An antibody at this site has to hold an extended, loop-like stretch of chain and the helices next to it, on a surface that mixes nonpolar side chains with acidic ones. Covering the former releases water, while burying the latter is costly unless they find polar partners. The target is an addiction module antidote protein from Gammaproteobacteria, and the binder is an antibody Fv.

Target sequence: MALKLEPFNPVEMLETDDEIAHFLAEAYLDDDPAVFVLALGDVVKKKGVAQLARQTGLSRESLYKTFNGRVQPRWDTVHRLLKSLGVKLTVAA

Starting design: VH: QVQLVESGGGVVQPGRSLRLSCAASGFTFGWYYMHWVRQAPGKGLEWVAVITNDESEKSYIESVKGRFTISRDNSKNTLYLQMNSLRVEDTAVYYCALRGSGVFRGRNNWGQGTLVTVSS VL: DVVMTQSPLSLAVTLGQPASISCRSTQSLVDSNGDIYLNWFQQRPGQSPRRLIYKASNRNSGVPDRFSGSESGTDFTLKISRVEAEDVGLYYCMQSYETPYTFGQGTKVEIK

Modelled complex:
């Protein structure tokens, strides 16, 4: 019998802030910068769009634009989301 | 940088066994389904087997069922292919490959391959 | 098993001219979400394969925009808008809709 293997989305395994940070870090390393934006969108959906909008002061419209992958979000939007998620960015020398 | 490095190929007689390894680095190995693909000298590509990230599903081409076993050790970031009862028609370069999904669906990486030659 | 049939099996192209490779599947490769599980791979002489196109029309990262993929039903096409010397090699379509995953026979692209 032929098998149709379901696509695996790593966001499904994320339970802790450290796991979320690791997921975003791996997405950031992709050569395609859109991968990080889509990954951030997956995390926001998992945490809850309404709650993150309240925590960041960003509109739901702004968050949905970030998730659809059609535009590059402003850095200040990304930065606010990362802080709200407890994600700390570092730069390796 | 994503890297996949196969090893364990060689020249063996029919009926013998080999174990291929694929060492992975530069990505979170346990998030990806892993594949073996082979290419006989001068021939086209042939998919051989797949294993899910959690090892819950494995699938093989019919010609290798019962002889080949795909496995992985996520703690060692390594994919394996145990090849028993080798036949001349198993002669090929064997590649390990990953295919991403979800946000990583644009990711597809192959190793350099390892040659397995089965001859008398 | 899903059979993938490529044509032509060999293609000689003048530098700078377009090239087109066809692939046909014996069944639909579209899942319930509308995703199309057709891939195109390139294998340059002496190298490992690399994926050019996934889901029929999406370019992999780092693949030049002169490569494009399209589909109509079970017919799939890889186009190179302007062939360059580095495009010499073998090209394969592959379905990843259901196991066993299967490749077409391959198309050899040469510069004439």
């Amino acid at each position: 019998m032929a098998l149709k293997l379901e696509p695996f989305n790593p966001v499904e395994m994320l339970e802790t802030d450290d796991e979320i940070a690791h997921f975003l870090a791996e997405a950031y390393l992709d050569d395609d910068p859109a991968v990080f934006v889509l990954a951030l969108g997956d995390v926001v959906k998992k945490k809850g769009v309404a709650q993150l909008a309240r925590q960041t002061g960003l509109s739901r419209e702004s968050l949905y634009k970030t998730f659809n992958g059609r535009v590059q979000p402003r850095w200040d939007t990304v930065h606010r989301l990362l802080k709200s998620l407890g994600v700390k960015l570092t730069v390796a020398a | 940088q994503v890297q996949l490095v196969e090893s364990g190929g060689g020249v063996v007689q029919p009926g013998r066994s080999l174990r291929l390894s694929c060492a992975a680095s530069g990505f979170t190995f346990g998030w990806y389904y892993m594949h073996w693909v082979r290419q006989a000298p001068g021939k086209g590509l042939e998919w051989v087997a797949v294993i899910t990230n959690d090892e819950s599903e494995k699938s093989y081409i019919e010609s290798v069922k019962g002889r080949f076993t795909i496995s992985r050790d996520n703690s060692k970031n390594t994919l394996y292919l145990q090849m028993n009862s080798l036949r001349v028609e198993d002669t090929a370069v064997y590649y390990c490959a990953l295919r991403g999904s979800g946000v990583f669906r644009g990711r597809n990486n192959w190793g350099q391959g390892t040659l397995v030659t089965v001859s008398s | 098993d899903v059979v993938m049939t490529q044509s032509p099996l060999s293609l000689a192209v003048t530098l700078g001219q377009p090239a087109s490779i066809s692939c046909r599947s014996t069944q639909s490769l579209v899942d319930s979400n509308g995703d199309i599980y057709l891939n195109w791979f390139q294998q340059r002489p002496g190298q490992s394969p690399r994926r050019l196109i996934y889901k029929a029309s999406n370019r992999n990262s780092g693949v030049p925009d002169r490569f494009s993929g399209s589909e109509s039903g079970t017919d799939f096409t890889l186009k190179i808008s302007r062939v360059e010397a580095e495009d010499v090699g073998l090209y394969y379509c592959m379905q990843s809709y259901e196991t066993p995953y299967t490749f077409g026979q391959g198309t050899k692209v040469e510069i004439k």

All structures and binding effects here, however believable, are computed rather than measured. Numbering runs sequentially along each chain. Binder residues are marked heavy or light, and unmarked residues belong to the target.

Round 1 makes two heavy-chain replacements, F to P at position 27 and S to L at position 101. The phenylalanine grazes target E26, while the serine rests on P7 and hydrogen-bonds to the F8 backbone. The pair is predicted to weaken binding. Heavy P27 meets H22 and heavy L101 meets F8 and P10, but heavy T28 loses side-chain hydrogen bonds to H22 and E26. Proline may distort its loop, though neither replacement is isolated.

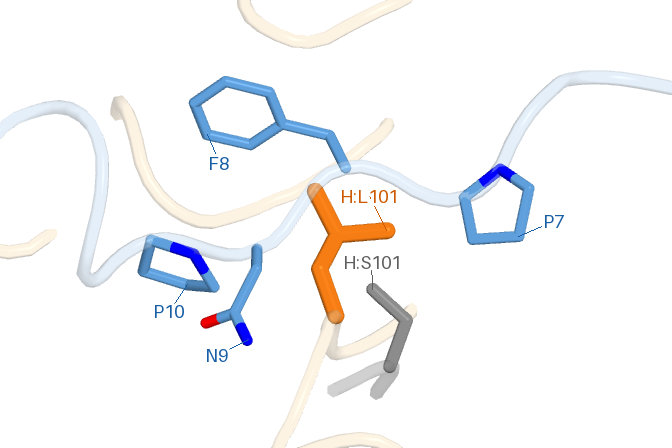
Heavy S to L at position 101 near target P7, F8 and P10, with the old side chain gray, the new one orange and the target blue. Here and below, any dashes link polar atoms that lie close in one sampled model; the text counts only contacts that most of the models share.

Round 2 combines heavy T to K at position 28, heavy W to L at position 31 and light T to G at position 99. Heavy T28 hydrogen-bonds to H22 and E26, heavy W31 covers P10, H22, F23 and E26, and light T99 pairs with the L3 backbone. The predicted effect is strongly negative. No reliable binding geometry emerges, perhaps because several anchors change at once.

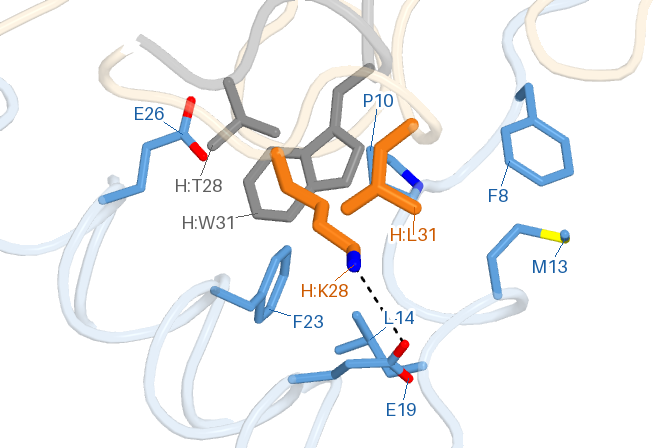
Heavy W to L at position 31 and T to K at position 28, with target P10, F23 and E26.

Round 3 tries heavy Y to F at position 32, removing a hydroxyl that hydrogen-bonds to target E26. This is computed to be favorable, and the variant becomes the running best. The ring now only brushes E26, so the contacts do not explain the gain. With heavy T28 and heavy R107 already serving that carboxylate, the hydroxyl may be dispensable.

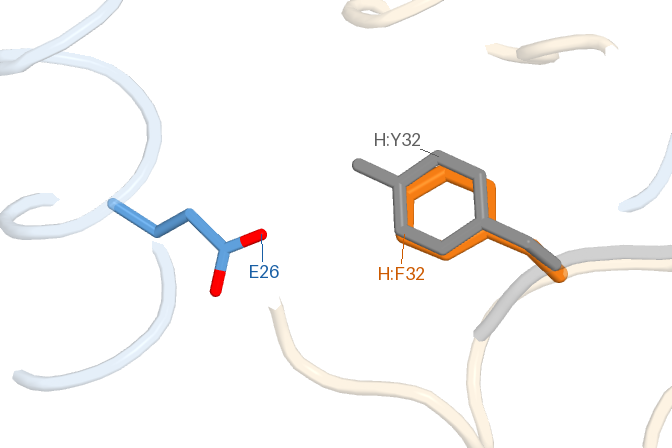
Heavy Y to F at position 32, beside target E26.

In round 4, heavy W to R at position 31 exchanges the indole lying across P10, H22, F23 and E26. It is predicted to impair binding severely, and the complex cannot be placed with confidence. Although E26 offers an opposite charge, a flexible arginine probably cannot substitute for a broad ring on this largely nonpolar patch.

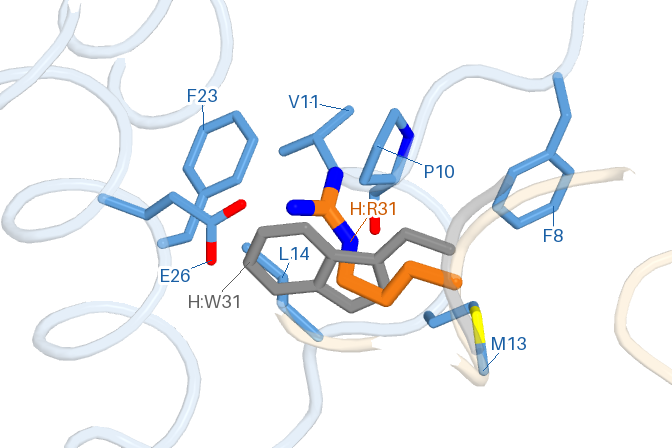
Heavy W to R at position 31, overlaid on the earlier design's pose near target P10, F23 and E26.

Round 5 pairs heavy W to Y at position 31 with heavy F to Y at position 104. Both original rings touch P10, F23 and E26, and the phenylalanine also reaches A27 and V35. The result is computed to be highly unfavorable. Heavy Y31 touches P10, M13 and F23, heavy Y104 keeps only P10 and V35, and heavy R107 loses its salt bridge to E26. Aromatic character alone seems insufficient for at least one of these positions.

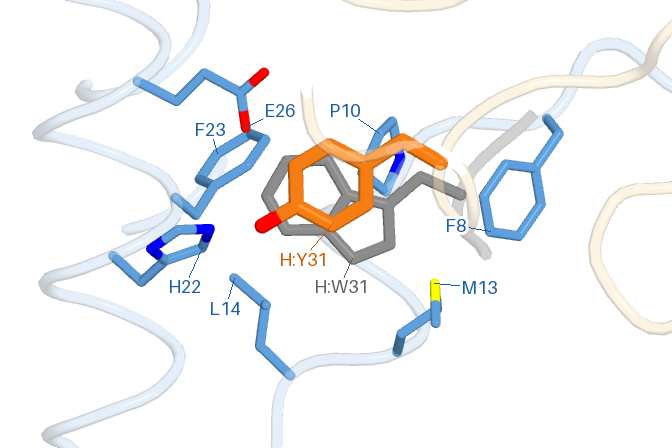
Heavy W to Y at position 31, with target P10, M13, H22, F23 and E26.

Round 6 tests heavy F to R at position 104, where the ring sits among P10, F23, E26, A27 and V35. Binding is predicted to weaken sharply, with no dependable arrangement of the partners. Together with the tyrosine variant, this suggests that the pocket prefers a side chain without a polar tip.

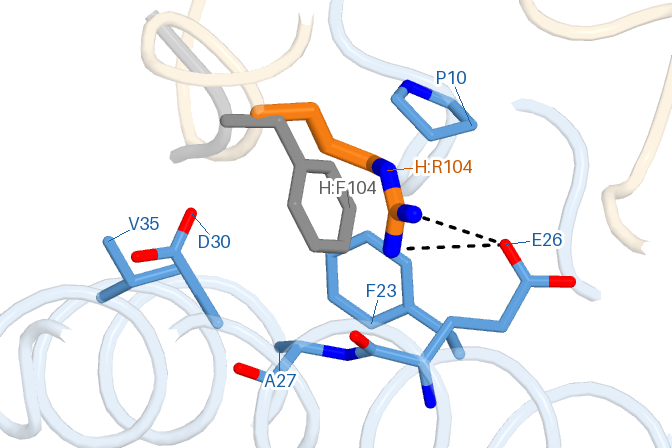
Heavy F to R at position 104, among target F23, E26, A27 and V35.

Round 7 introduces heavy R to D at position 107. In the running best, this arginine forms salt bridges with E26 and D30. The predicted effect is very negative. The aspartate scarcely reaches D30, and heavy S101 lets go of P7 and F8. Replacing attraction with repulsion beside these carboxylates is the likely cause.

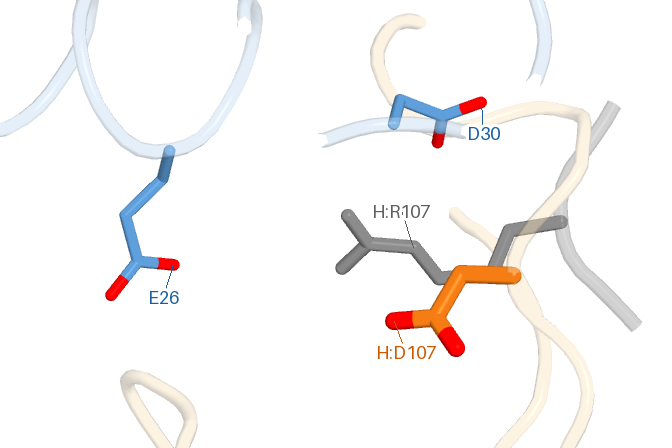
Heavy R to D at position 107, facing target E26 and D30.

Round 8 brings heavy Y to R at position 33 and heavy T to I at position 52. The tyrosine lies against L5 and F8 and hydrogen-bonds to the E6 backbone, while the threonine just skims L5. Together they are predicted to impair binding greatly. No trustworthy complex forms, so a poor fit of charge against L5 and F8 remains a guess.

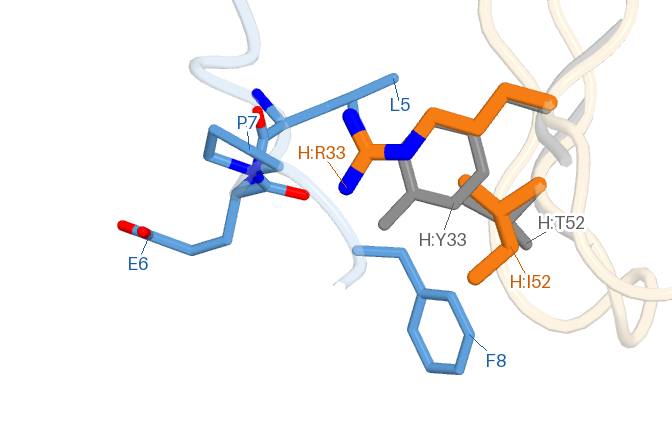
Heavy Y to R at position 33 and T to I at position 52, superimposed on the earlier design's pose near target L5, E6 and F8.

Round 9 takes heavy Y to L at position 33, again at the L5, E6 and F8 contact, with heavy N to Y at position 53, which rests on F8. This is computed to be strongly unfavorable. Heavy Y53 reaches F8 and M13, but heavy L33 only grazes L5 and P7. Leucine's side chain cannot hydrogen-bond to the E6 backbone, which may be part of the cost.

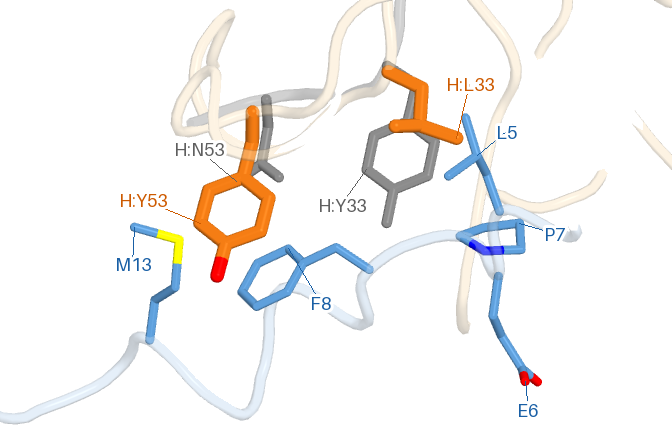
Heavy Y to L at position 33 and N to Y at position 53, with target L5, E6, F8 and M13.

Round 10 joins heavy V to L at position 103 with light Y to L at position 37. The valine contacts F23, V35, L38 and A39, and the tyrosine lightly touches P7. The pair is predicted to strengthen binding, and both enter the running best. Heavy L103 keeps the same neighbors, while light L37 has no lasting contact. Elsewhere, heavy W31 gains F8 and light S61 hydrogen-bonds to D31. The larger side chain may fill the helical pocket better, but the credit cannot be divided.

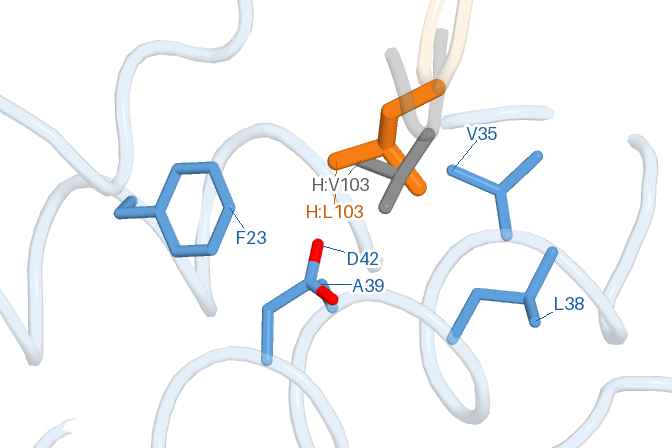
Heavy V to L at position 103, among target F23, V35, L38 and A39.

Round 11 makes heavy N to W at position 53, next to target F8. The predicted effect is negative. Tryptophan still touches F8, but heavy Y33 loses that contact, and heavy T52 and heavy E57 lose L5. The bulky ring seems to displace its neighbors without adding anything.

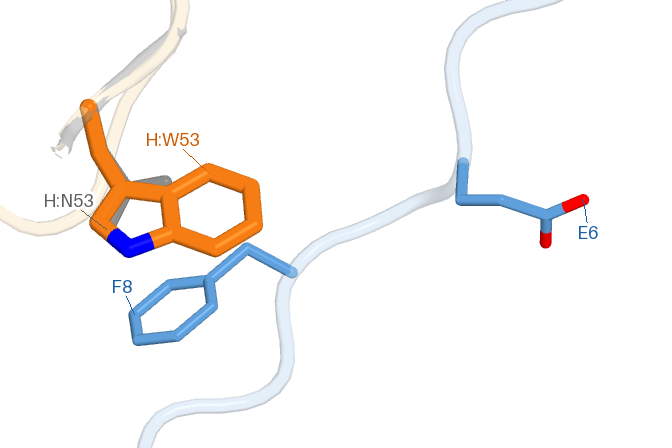
Heavy N to W at position 53, near target E6 and F8.

Round 12 combines heavy G to N at position 102 and light Y to T at position 101, whose original residues only brush P7 and L5, respectively. Binding is predicted to weaken markedly. The asparagine settles against P7 and the threonine still skims L5, yet heavy-chain contacts with L5 and F8 disappear. The glycine or the tyrosine may help shape the binding surface despite touching little.

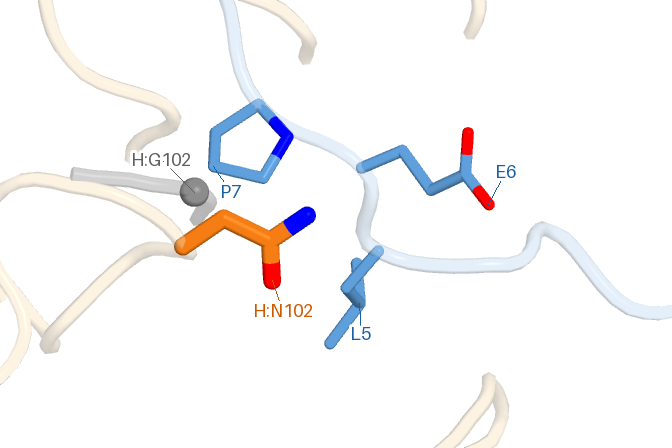
Heavy G to N at position 102, beside target L5, E6 and P7.

Round 13 is heavy E to Q at position 57, which lies against L3 and L5. Predicted binding is essentially unchanged, so the running best keeps glutamate. Glutamine retains L5 but not L3, and the charge appears to matter little here.

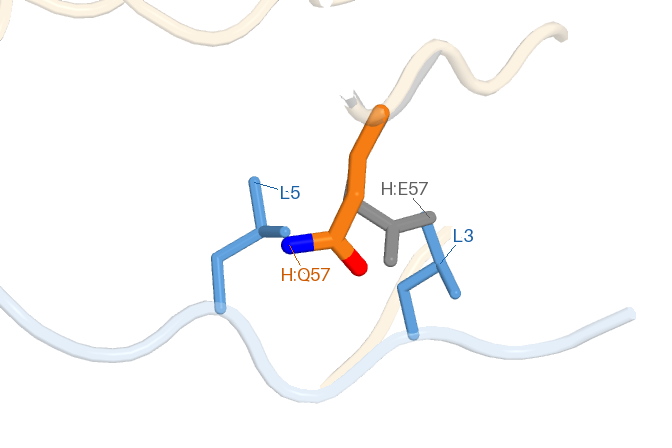
Heavy E to Q at position 57, with target L3 and L5.

In round 14, light E to Y at position 98 alters a residue resting on target A2. The replacement is computed to be unfavorable. The ring contacts K4 instead, and heavy T52 loses L5. A small shift of the target's extended segment could be responsible.

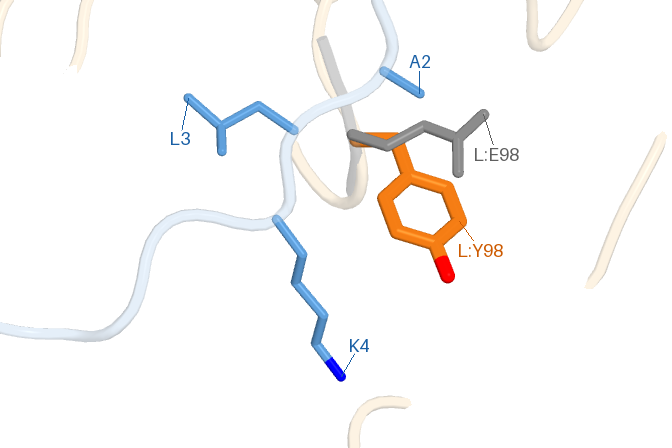
Light E to Y at position 98, near target A2, L3 and K4.

Round 15 makes three heavy-chain replacements: Y to H at position 33, S to L at position 101 and R to A at position 105. The tyrosine touches L5, E6 and F8 and bonds to the E6 backbone, the serine touches P7, and the arginine forms a salt bridge with target D32. The set is predicted to improve binding and passes into the running best. Heavy H33 preserves the L5 contact and the backbone bond, and heavy L101 spreads over L5, E6 and P7. Heavy A105 makes no steady contact, but heavy R107 regains D30. The smaller ring may leave room for leucine, which sat differently in round 1, though no replacement is tested alone.

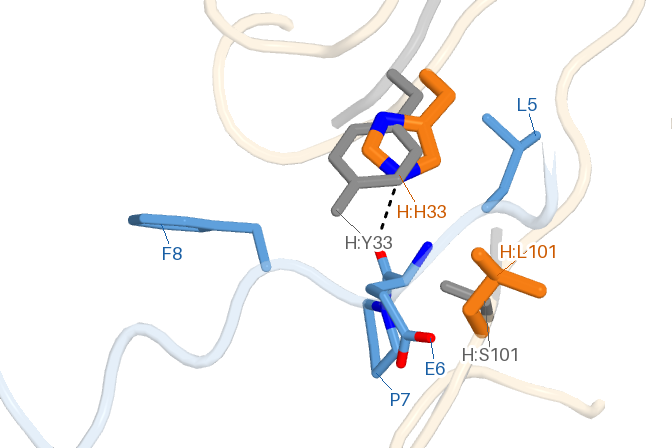
Heavy Y to H at position 33 and S to L at position 101, along target L5, E6, P7 and F8.

Round 16 tries heavy G to I at position 26, which grazes L29, and heavy L to I at position 101, which covers L5, E6 and P7. The predicted effect is sharply negative. Heavy I26 finds no stable partner, heavy I101 loses E6, and heavy T28 gives up its hydrogen bonds to H22 and E26. As in round 1, changing the backbone just ahead of that threonine may misalign it.

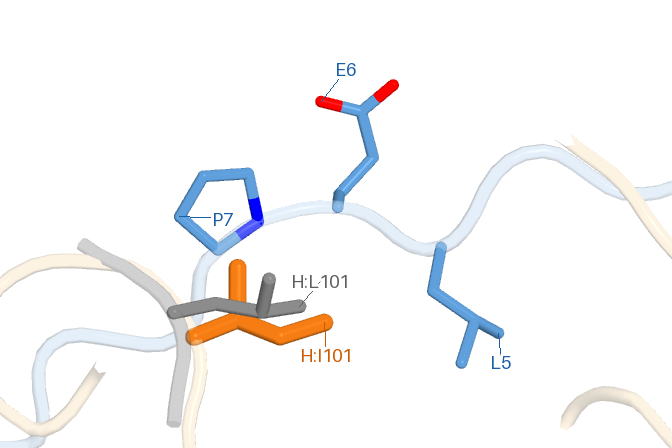
Heavy L to I at position 101, against target L5, E6 and P7.

Round 17 changes the heavy chain by T to H at position 28, W to R at position 31 and E to Y at position 57. These residues respectively bond to H22 and E26, cover the patch around P10 and F23, and touch L3. The combination is computed to be very unfavorable, leaving the binding geometry uncertain. The arginine could suffice to explain this, given round 4.

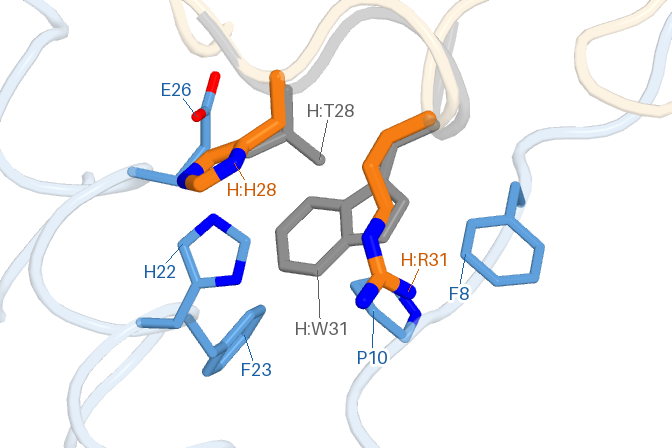
Heavy W to R at position 31 and T to H at position 28, overlaid on the earlier design's pose near target H22, F23 and E26.

Round 18 combines heavy L to V at position 101, heavy G to V at position 102 and light S to T at position 61. The leucine spans L5 through P7, the glycine skims P7, and the serine touches D31. These replacements are predicted to impair binding substantially. Heavy V101 shifts to F8, heavy V102 meets P7, F8 and N9, and light T61 stays on D31, while heavy L103 loses V35. Adjacent valines, branched close to the backbone, may strain the loop.

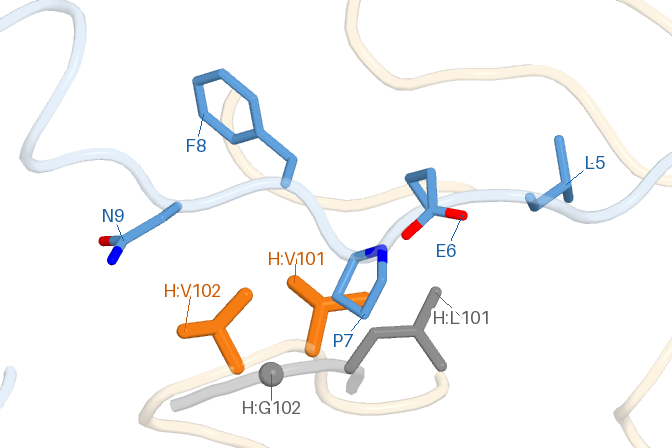
Heavy L to V at position 101 and G to V at position 102, along target L5 through N9.

The best design overall comes from round 15. It carries heavy F32, H33, L101, L103 and A105, plus light L37. Its interface is modelled with confidence, and it is predicted to bind far more strongly than the starting design.

Final design: VH: QVQLVESGGGVVQPGRSLRLSCAASGFTFGWFHMHWVRQAPGKGLEWVAVITNDESEKSYIESVKGRFTISRDNSKNTLYLQMNSLRVEDTAVYYCALRGLGLFAGRNNWGQGTLVTVSS VL: DVVMTQSPLSLAVTLGQPASISCRSTQSLVDSNGDILLNWFQQRPGQSPRRLIYKASNRNSGVPDRFSGSESGTDFTLKISRVEAEDVGLYYCMQSYETPYTFGQGTKVEIK

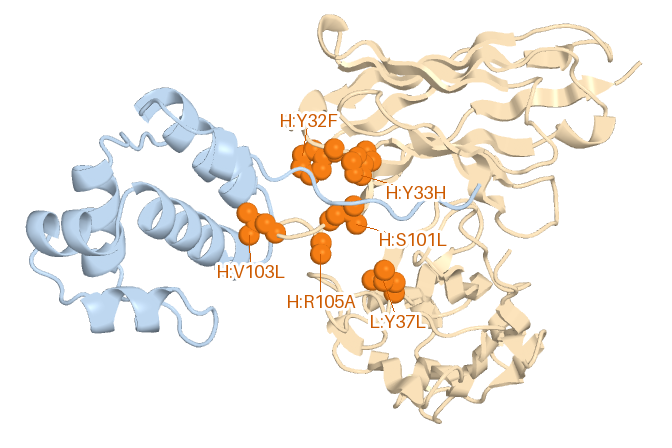
The whole final complex, with the target pale blue, the binder pale orange and side chains that differ from the start shown as orange spheres.

For this target, the predictions favor nonpolar cover on the helices: a broad ring at heavy W31 over P10 and F23, heavy F104 against A27 and V35, and an aliphatic side chain at heavy L103 beside L38 and A39. They favor positive charge at heavy R107 for E26 and D30, with the small hydroxyl-bearing heavy T28 bonding to H22 and E26. Along the extended segment, the preferred design uses a hydrogen-bonding ring at heavy H33 for the E6 backbone and heavy L101 across L5 through P7, while light Y97 and light T99 hold K4 and L3.

The predictions argue against arginine at heavy positions 31 and 104, negative charge at heavy 107, and large rings at heavy 53 or light 98. Less certainly, since the replacements came in groups, they favor leaving heavy G26, F27 and G102 alone and avoiding valine or isoleucine at heavy 101.